# Substitutions in an antibody Fv directed at integration host factor subunit beta

The target is the beta subunit of integration host factor, a DNA-bending protein, from Pseudomonas aeruginosa. The site spans strands, adjoining loops and the end of a helix, and mixes hydrophobic patches with charged side chains.

Target sequence: MTKSELIERIVTHQGQLSAKDVELAIKTMLEQMSQALATGDRIEIRGFGSFSLHYRAPRVGRNPKTGESVRLDGKFVPHFKPGKELRDRVNEPE

Starting Fv: VH: QVQLQQSGPRLVRPSQTLSLTCAISGDSIRNGLYRWSWIRQSPSRGLEWLGRTPSNEDAPNEYAVSVKSRITVNPDTSRNQFTLQLNSVTPEDTALYYCARVKLTPKTSYFDYWGQGTLVTVSS VL: QSALTQPASVSGSPGQSITISCTGTSSDIGYMDWVTWYQQHPDKAPKVLLYYVSERASGVSSRFSGSKSGNTASLTISGLQAEDQADYHCSSLDENNLEVFGGGTKLTVL

Backbone model:
Amino acid sequence: MTKSELIERIVTHQGQLSAKDVELAIKTMLEQMSQALATGDRIEIRGFGSFSLHYRAPRVGRNPKTGESVRLDGKFVPHFKPGKELRDRVNEPE
Amino acid sequence: QVQLQQSGPRLVRPSQTLSLTCAISGDSIRNGLYRWSWIRQSPSRGLEWLGRTPSNEDAPNEYAVSVKSRITVNPDTSRNQFTLQLNSVTPEDTALYYCARVKLTPKTSYFDYWGQGTLVTVSS
Amino acid sequence: QSALTQPASVSGSPGQSITISCTGTSSDIGYMDWVTWYQQHPDKAPKVLLYYVSERASGVSSRFSGSKSGNTASLTISGLQAEDQADYHCSSLDENNLEVFGGGTKLTVL
Repeated sequence: MTKSELIERIVTHQGQLSAKDVELAIKTMLEQMSQALATGDRIEIRGFGSFSLHYRAPRVGRNPKTGESVRLDGKFVPHFKPGKELRDRVNEPE
Repeated sequence: QVQLQQSGPRLVRPSQTLSLTCAISGDSIRNGLYRWSWIRQSPSRGLEWLGRTPSNEDAPNEYAVSVKSRITVNPDTSRNQFTLQLNSVTPEDTALYYCARVKLTPKTSYFDYWGQGTLVTVSS
Repeated sequence: QSALTQPASVSGSPGQSITISCTGTSSDIGYMDWVTWYQQHPDKAPKVLLYYVSERASGVSSRFSGSKSGNTASLTISGLQAEDQADYHCSSLDENNLEVFGGGTKLTVL
């Protein structure tokens, strides 16, 4: 399912908001979530899950082709942790 | 701006637990761009790093080998603070204790903000 | 975790350059470029000067410079001024990402 397909599905399940309004709401929500993560904030959505930054420290790795040591920079990685309700829902019997 | 405010007792008896608190203002203890450390300083040993909060909620705490059997560093997200507990203290644990913020970068990390320091004496 | 070795004291006259050494092992200073230098005035907390061997922290004078060769890092202060009189500490992460500090160096400006 793409973003466009998600928007279309939301429009179909309610008659009050236009496709344009739903698209704007989704874009704004994603932008706010991205901005929050970029500044180190967490996003907690009760009943769904949480988004946070994980940090991978810089380290020495090995080039698999040459065997030579290589410096690997660290980075921040966005991470999603599903909540219990979501984990249970995806494992429900039919 | 970011400020680290320390509190705790200045005198602790041998074999007891040393407990210190570091309150954070101008930032969140949950901010994923930073970590939080305790460091102590004595005339005989200079600066000595004690421990750091974990890199994520599933990672273990990181402690200096010299104290790992006796130390706990606990975040308190509701109060935006973190604590040091050092068990079974001896007079050799007498030091000026600092909390500090760890700035994480792609290349390295370092302590960019420090608390005011708390001089703790361990004596009978 | 082992301490890094620094000279206990160094001195210099105003306008001169001085260098403070920090010697460790291949498991810390020699492992990566994770050397940090801190300045500490009396009764104050340390303040970062340099990180990543040679990168100056915000607001730090270009009179402070850093280098590393093998297991030894160096802090150089050029154009020495009275306010540079302080204690100087080096630190490094080791290969296990644990912090190790030097013993500290007292700089006296004559």

All structures and binding effects here are model predictions, so experiments might show otherwise. Residues are numbered sequentially along each chain, and the binder's are labelled heavy or light. Each step is compared with the template, the best design up to that point.

Step 1. Heavy G32A, in CDR-H1, is predicted to be harmless. Alanine keeps the backbone hydrogen bond with target G40 and adds packing against target G40 and L53. The methyl group fits but brings no clear gain, so the starting design remains the template.

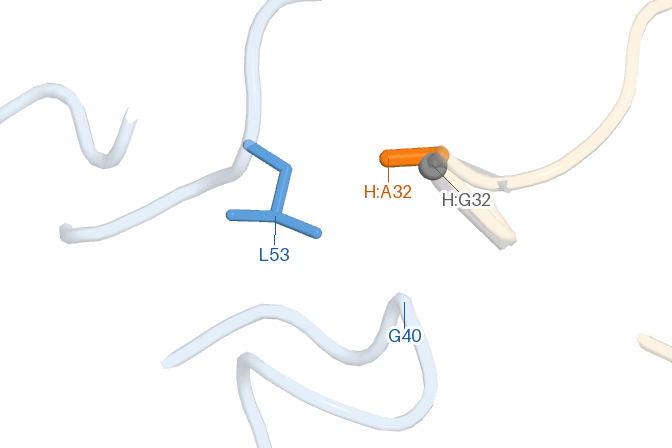
Heavy G32A with target G40 and L53, showing the old residue in gray, the new in orange and the target's in blue. Here and below, any dashes link polar atoms that lie close in one sampled model; the discussion ignores those that don't recur across predictions.

Step 2. Heavy R35V in CDR-H1 and heavy T105W in CDR-H3 give a poorer predicted binder. Valine loses the arginine's marginal contact with target Y55, while tryptophan trades a hydrogen bond to that residue's backbone for packing on target F76. The lost bond may matter, but neither substitution is isolated. Both are dropped.

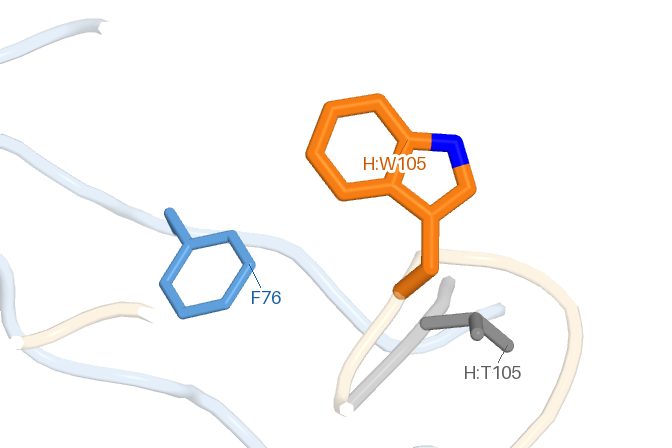
Heavy T105W with target F76.

Step 3. Heavy T108F, in CDR-H3, ranks slightly lower and is not kept. Threonine grazes target Y55 and P58, whereas the larger phenylalanine finds no lasting contact. The neighboring salt bridge from heavy K107 to target D73 also disappears.

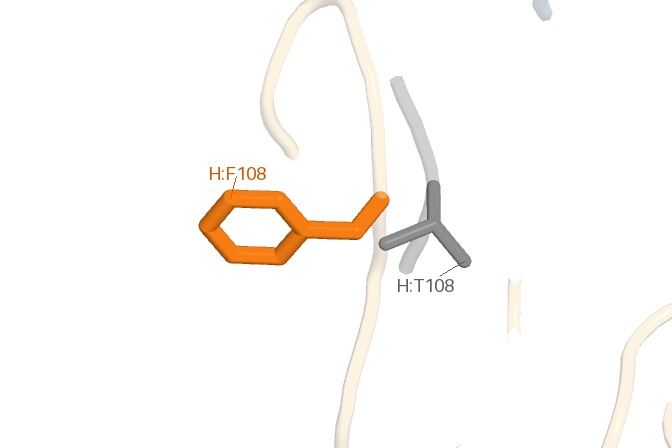
Heavy T108F, with no target residue near enough to draw.

Step 4. Heavy N56Q, in CDR-H2, leaves the ranking about level. Both amides rest against target H54, suggesting that this contact tolerates an extra methylene. The template is unchanged.

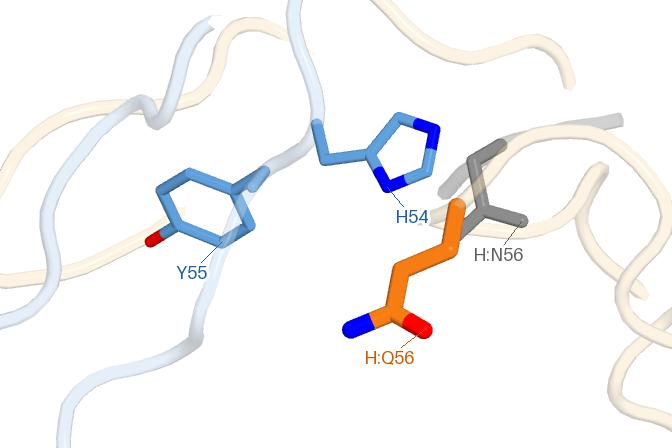
Heavy N56Q with target H54 and Y55.

Step 5. Heavy P106Y, in CDR-H3, is predicted to be harmless. The hydrogen bond with target G74 joins the two backbones and survives the change of side chain. The ring adds packing on target K75 and F76 without a net benefit, so proline stays.

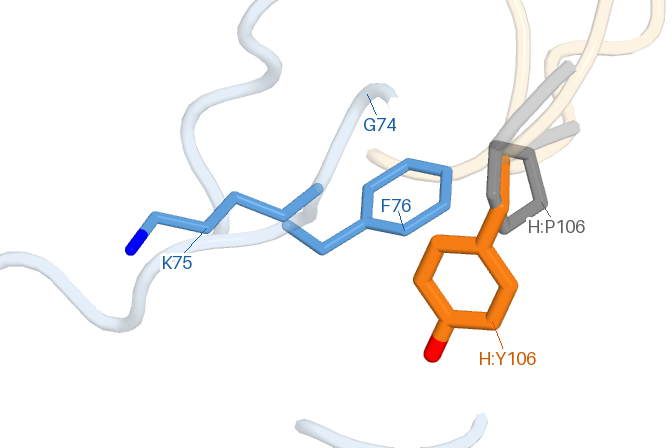
Heavy P106Y with target G74, K75 and F76.

Step 6. With light D33T, in CDR-L1, the Fv is predicted to bind about as well. A salt bridge with target R71 gives way to simple packing, while light Y31 gains a hydrogen bond to target S69. The charge pair appears dispensable or compensated, and the template keeps aspartate.

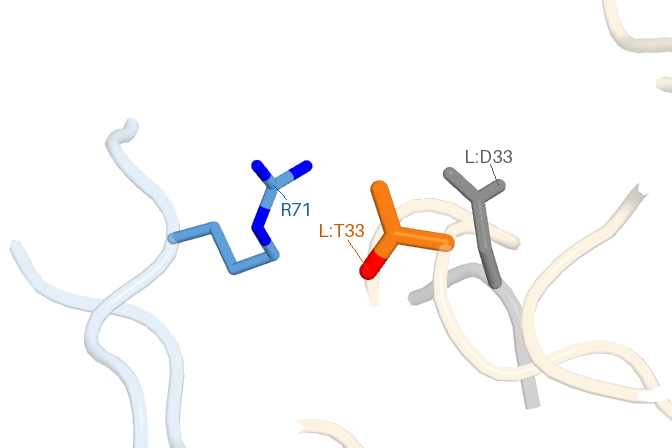
Light D33T with target R71.

Step 7. Heavy S55G and heavy E57D, both in CDR-H2, give a better predicted binder, which becomes the template. Glycine gives up a faint contact with target Y55. The shorter acid keeps the salt bridge to target K81 but not the one to target R42, and heavy D58 replaces heavy N56 against target H54. The loop may settle more favorably, although the gain cannot be assigned to either substitution.

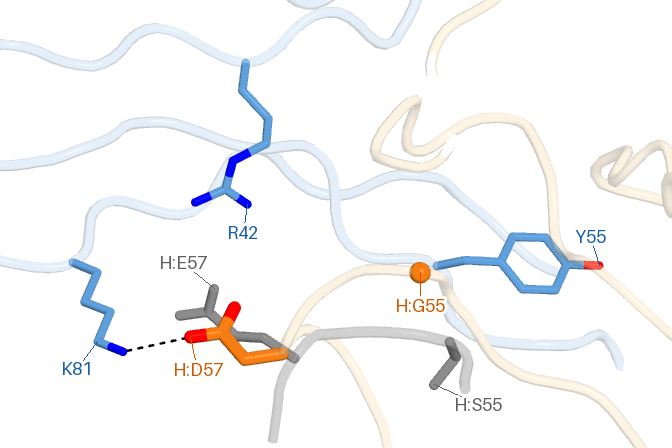
Heavy S55G and E57D with target R42, Y55 and K81.

Step 8. Heavy L33F, in CDR-H1, ranks about the same and is not adopted. Leucine already lies against target T39, G40 and F76, and phenylalanine extends this to target A38 and L53. The patch has room for a ring, but leucine seems sufficient.

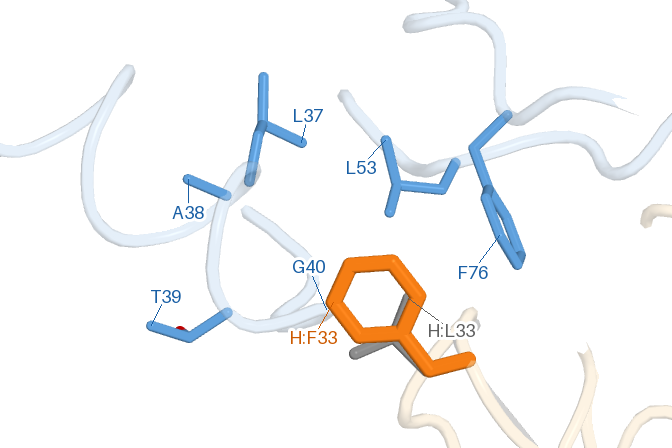
Heavy L33F with target L37, A38, T39, G40, L53 and F76.

Step 9. Light W34F, in CDR-L1, is predicted to be helpful and joins the template. Both aromatic side chains sit against target P58, a common pairing with proline. The smaller ring may fit more easily, but the unchanged contacts do not explain the gain.

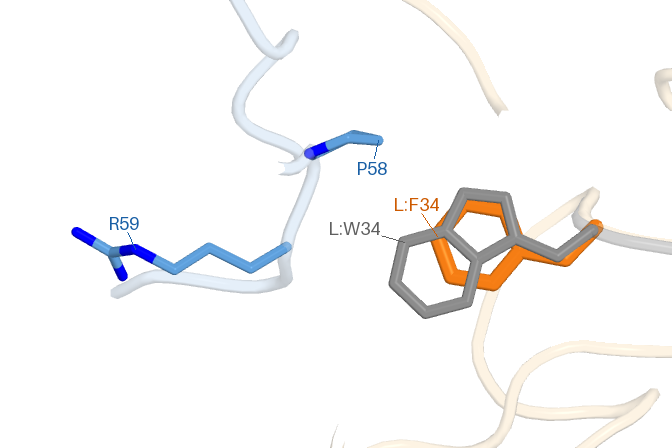
Light W34F with target P58 and R59.

Step 10. Heavy P54G, in CDR-H2, makes little difference to the ranking. Neither residue holds a contact with the target. Elsewhere, heavy D58 gains a hydrogen bond to target S52 and heavy K107 loses its salt bridge to target D73, changes that may offset each other. Proline is retained.

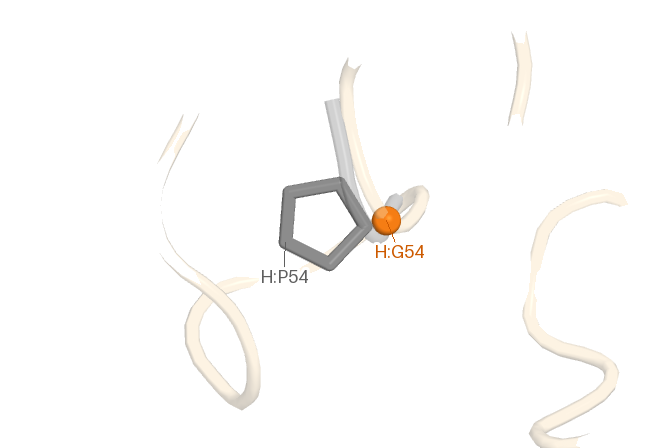
Heavy P54G, with no target residue within drawing range.

Step 11. Heavy L33F, now in the presence of light F34, is predicted to be harmless. The ring again adds target A38 and L53 to the leucine's contacts, and again the wider coverage earns no place in the template.

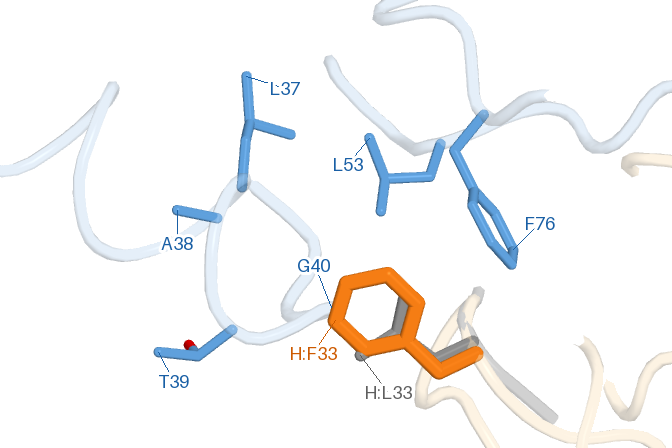
Heavy L33F beside target L37, A38, T39, G40, L53 and F76.

Step 12. Heavy G32A, repeated on the current template, ranks about level with it. The backbone bond to target G40 persists, and the methyl group meets target G40 and L53. Light Y52 also gains a hydrogen bond to target R71, yet no advantage follows and glycine stays.

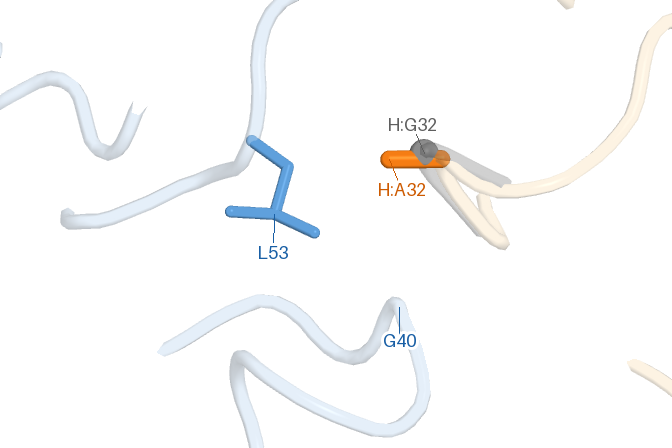
Heavy G32A beside target G40 and L53.

Step 13. Heavy A59G, in CDR-H2, ranks slightly higher and is carried forward. Neither residue engages the target steadily, but the neighbors rearrange. Heavy D57 gains a salt bridge with target R42 and a hydrogen bond to target H54, while heavy D58 moves its hydrogen bond from target H54 to the backbone of target Y55. The backbone freedom of glycine plausibly helps both acids reach these partners.

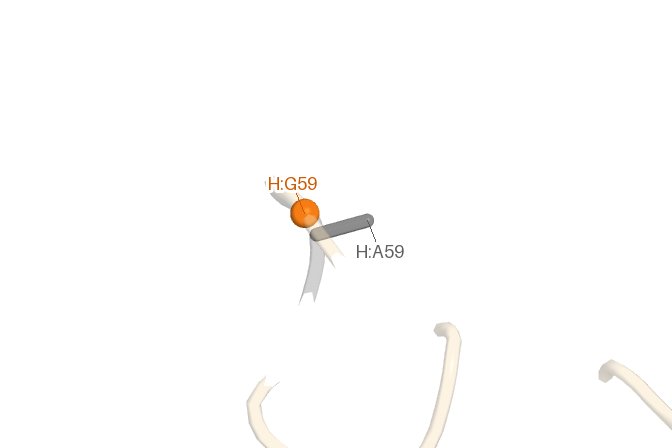
Heavy A59G, with no target residue close enough to show.

Step 14. Heavy P106M and heavy T108Y, in CDR-H3, are together predicted to be harmful and are discarded. Methionine preserves the backbone bond with target G74 and also packs there, while tyrosine, like threonine, only brushes target Y55 and P58. These contacts do not account for the decline, though step 3 hints that a ring at heavy 108 is unfavorable.

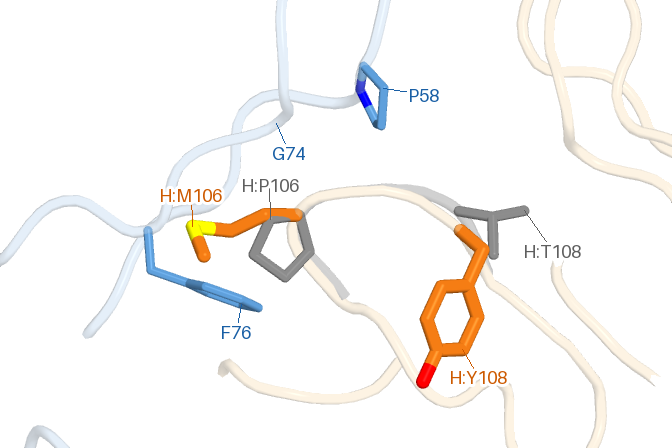
Heavy P106M and T108Y with target P58, G74 and F76.

Step 15. Heavy L33F combined with heavy F111L, in CDR-H3, is predicted to bind about as well as the template, which stands. Heavy L33 already reaches target L53 by this stage, so the ring adds only target A38. Heavy 111 makes no stable target contact with either side chain.

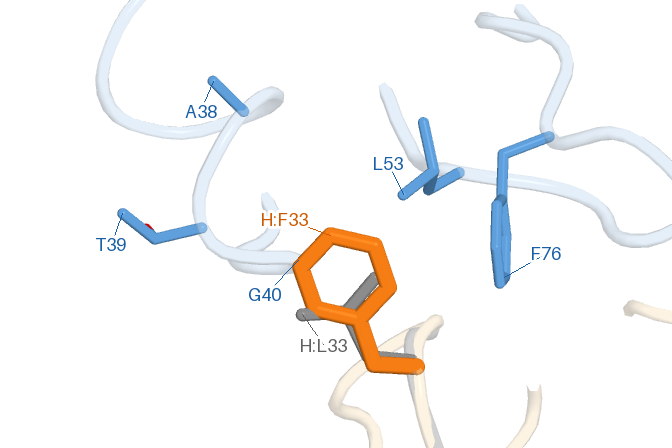
Heavy L33F with target A38, T39, G40, L53 and F76.

Step 16. Heavy G32A, this time alongside heavy G59, is once more predicted to be harmless. It keeps its backbone bond and adds the same packing on target G40 and L53, while heavy D57 loses its hydrogen bond to target H54. The template does not change.

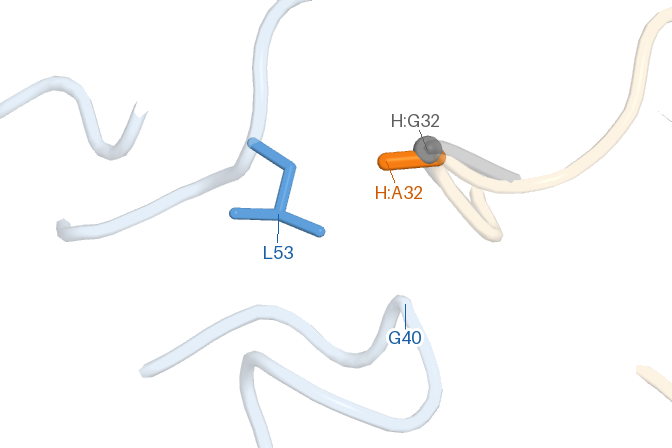
Heavy G32A near target G40 and L53.

Step 17. With heavy N31T, in CDR-H1, the Fv is predicted to bind worse. Asparagine hydrogen-bonds to the backbone of target T39 and lies against target G40. Threonine loses both contacts and bonds to the backbone of target G40 instead. The shorter, branched side chain probably matches this helix end less well, so asparagine is kept.

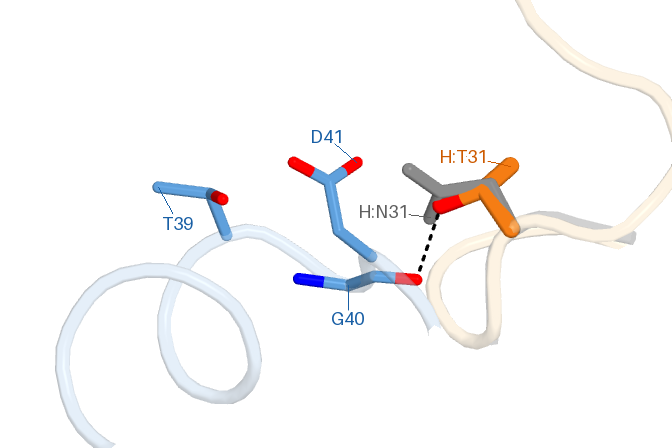
Heavy N31T with target T39, G40 and D41.

Step 18. Heavy D57H and heavy T108G give a far poorer predicted binder and are rejected. Histidine still touches target R42 but loses the salt bridge to it and the hydrogen bond to target H54. The bond from heavy D58 to the backbone of target Y55 goes too, while heavy 108 stays peripheral. Removing a negative charge beside arginine is a likely cause, though the glycine may contribute.

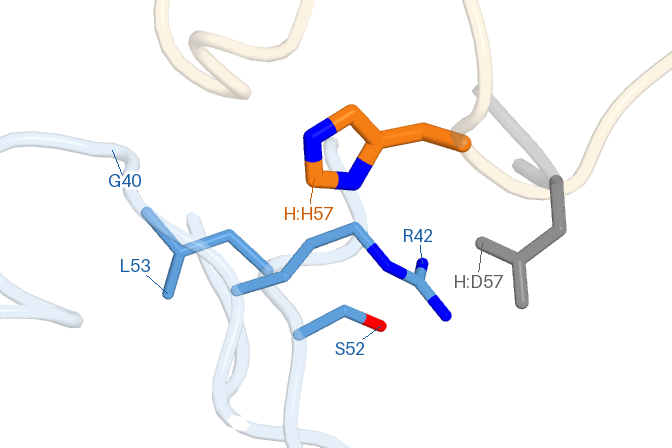
Heavy D57H with target G40, R42, S52 and L53, the old binder being laid onto the new pose.

Step 19. Heavy L104V and heavy T105I, in CDR-H3, rank far lower and are not kept. In the template, leucine packs against target Y55 and F76, and threonine hydrogen-bonds to the backbone of target Y55. The variant cannot be placed reliably on the target, so its contacts are unknown. Valine's shorter reach and isoleucine's lack of a hydroxyl are both possible causes.

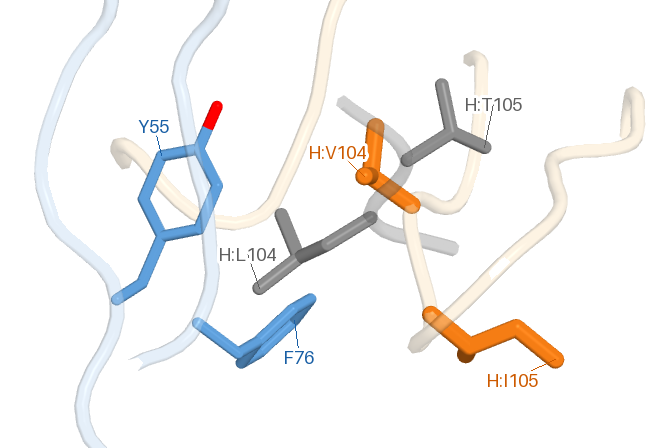
Heavy L104V and T105I with target Y55 and F76.

The best design overall is the template from step 13, carrying heavy S55G, E57D and A59G and light W34F. It ranks far higher than the starting Fv, and its interface is predicted with confidence.

Final Fv: VH: QVQLQQSGPRLVRPSQTLSLTCAISGDSIRNGLYRWSWIRQSPSRGLEWLGRTPGNDDGPNEYAVSVKSRITVNPDTSRNQFTLQLNSVTPEDTALYYCARVKLTPKTSYFDYWGQGTLVTVSS VL: QSALTQPASVSGSPGQSITISCTGTSSDIGYMDFVTWYQQHPDKAPKVLLYYVSERASGVSSRFSGSKSGNTASLTISGLQAEDQADYHCSSLDENNLEVFGGGTKLTVL

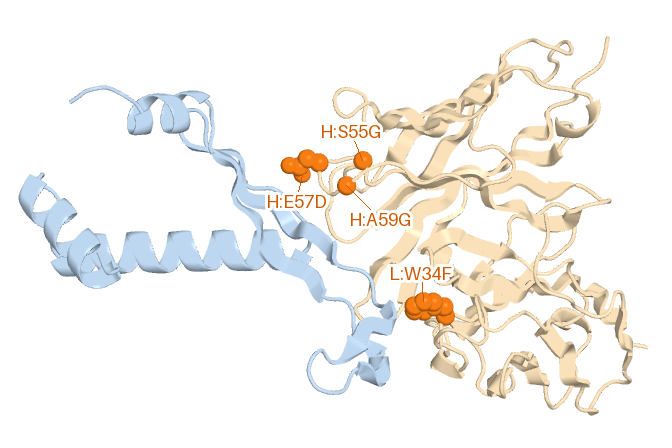
The final complex, with the target in pale blue, the binder in pale orange and side chains that differ from the start as orange spheres.

The predictions favor a binder that combines hydrogen bonds to the target's backbone with moderately sized hydrophobic side chains. In CDR-H1, this means asparagine at heavy 31, glycine or alanine at heavy 32, and leucine or phenylalanine at heavy 33, gathered around target T39 and G40, with heavy R30 pairing with target E44. In CDR-H2, the favored arrangement has aspartates at heavy 57 and 58 facing target R42, H54 and Y55, flanked by glycines at heavy 55 and 59. In CDR-H3, heavy L104 covers target Y55 and F76, while the hydroxyl of heavy T105 and the backbone of heavy 106 supply hydrogen bonds. Light Y31 and M32 lie around target V60, and phenylalanine is preferred to tryptophan at light 34, against target P58.

The predictions argue against threonine at heavy 31 and, mildly, phenylalanine at heavy 108. Removing the acid at heavy 57 or replacing heavy L104 or T105 also looks unfavorable, although that evidence comes only from paired substitutions. No step that enlarges a side chain improves predicted binding, even where it adds contacts, and every predicted gain comes with smaller residues in CDR-H2 or at light 34.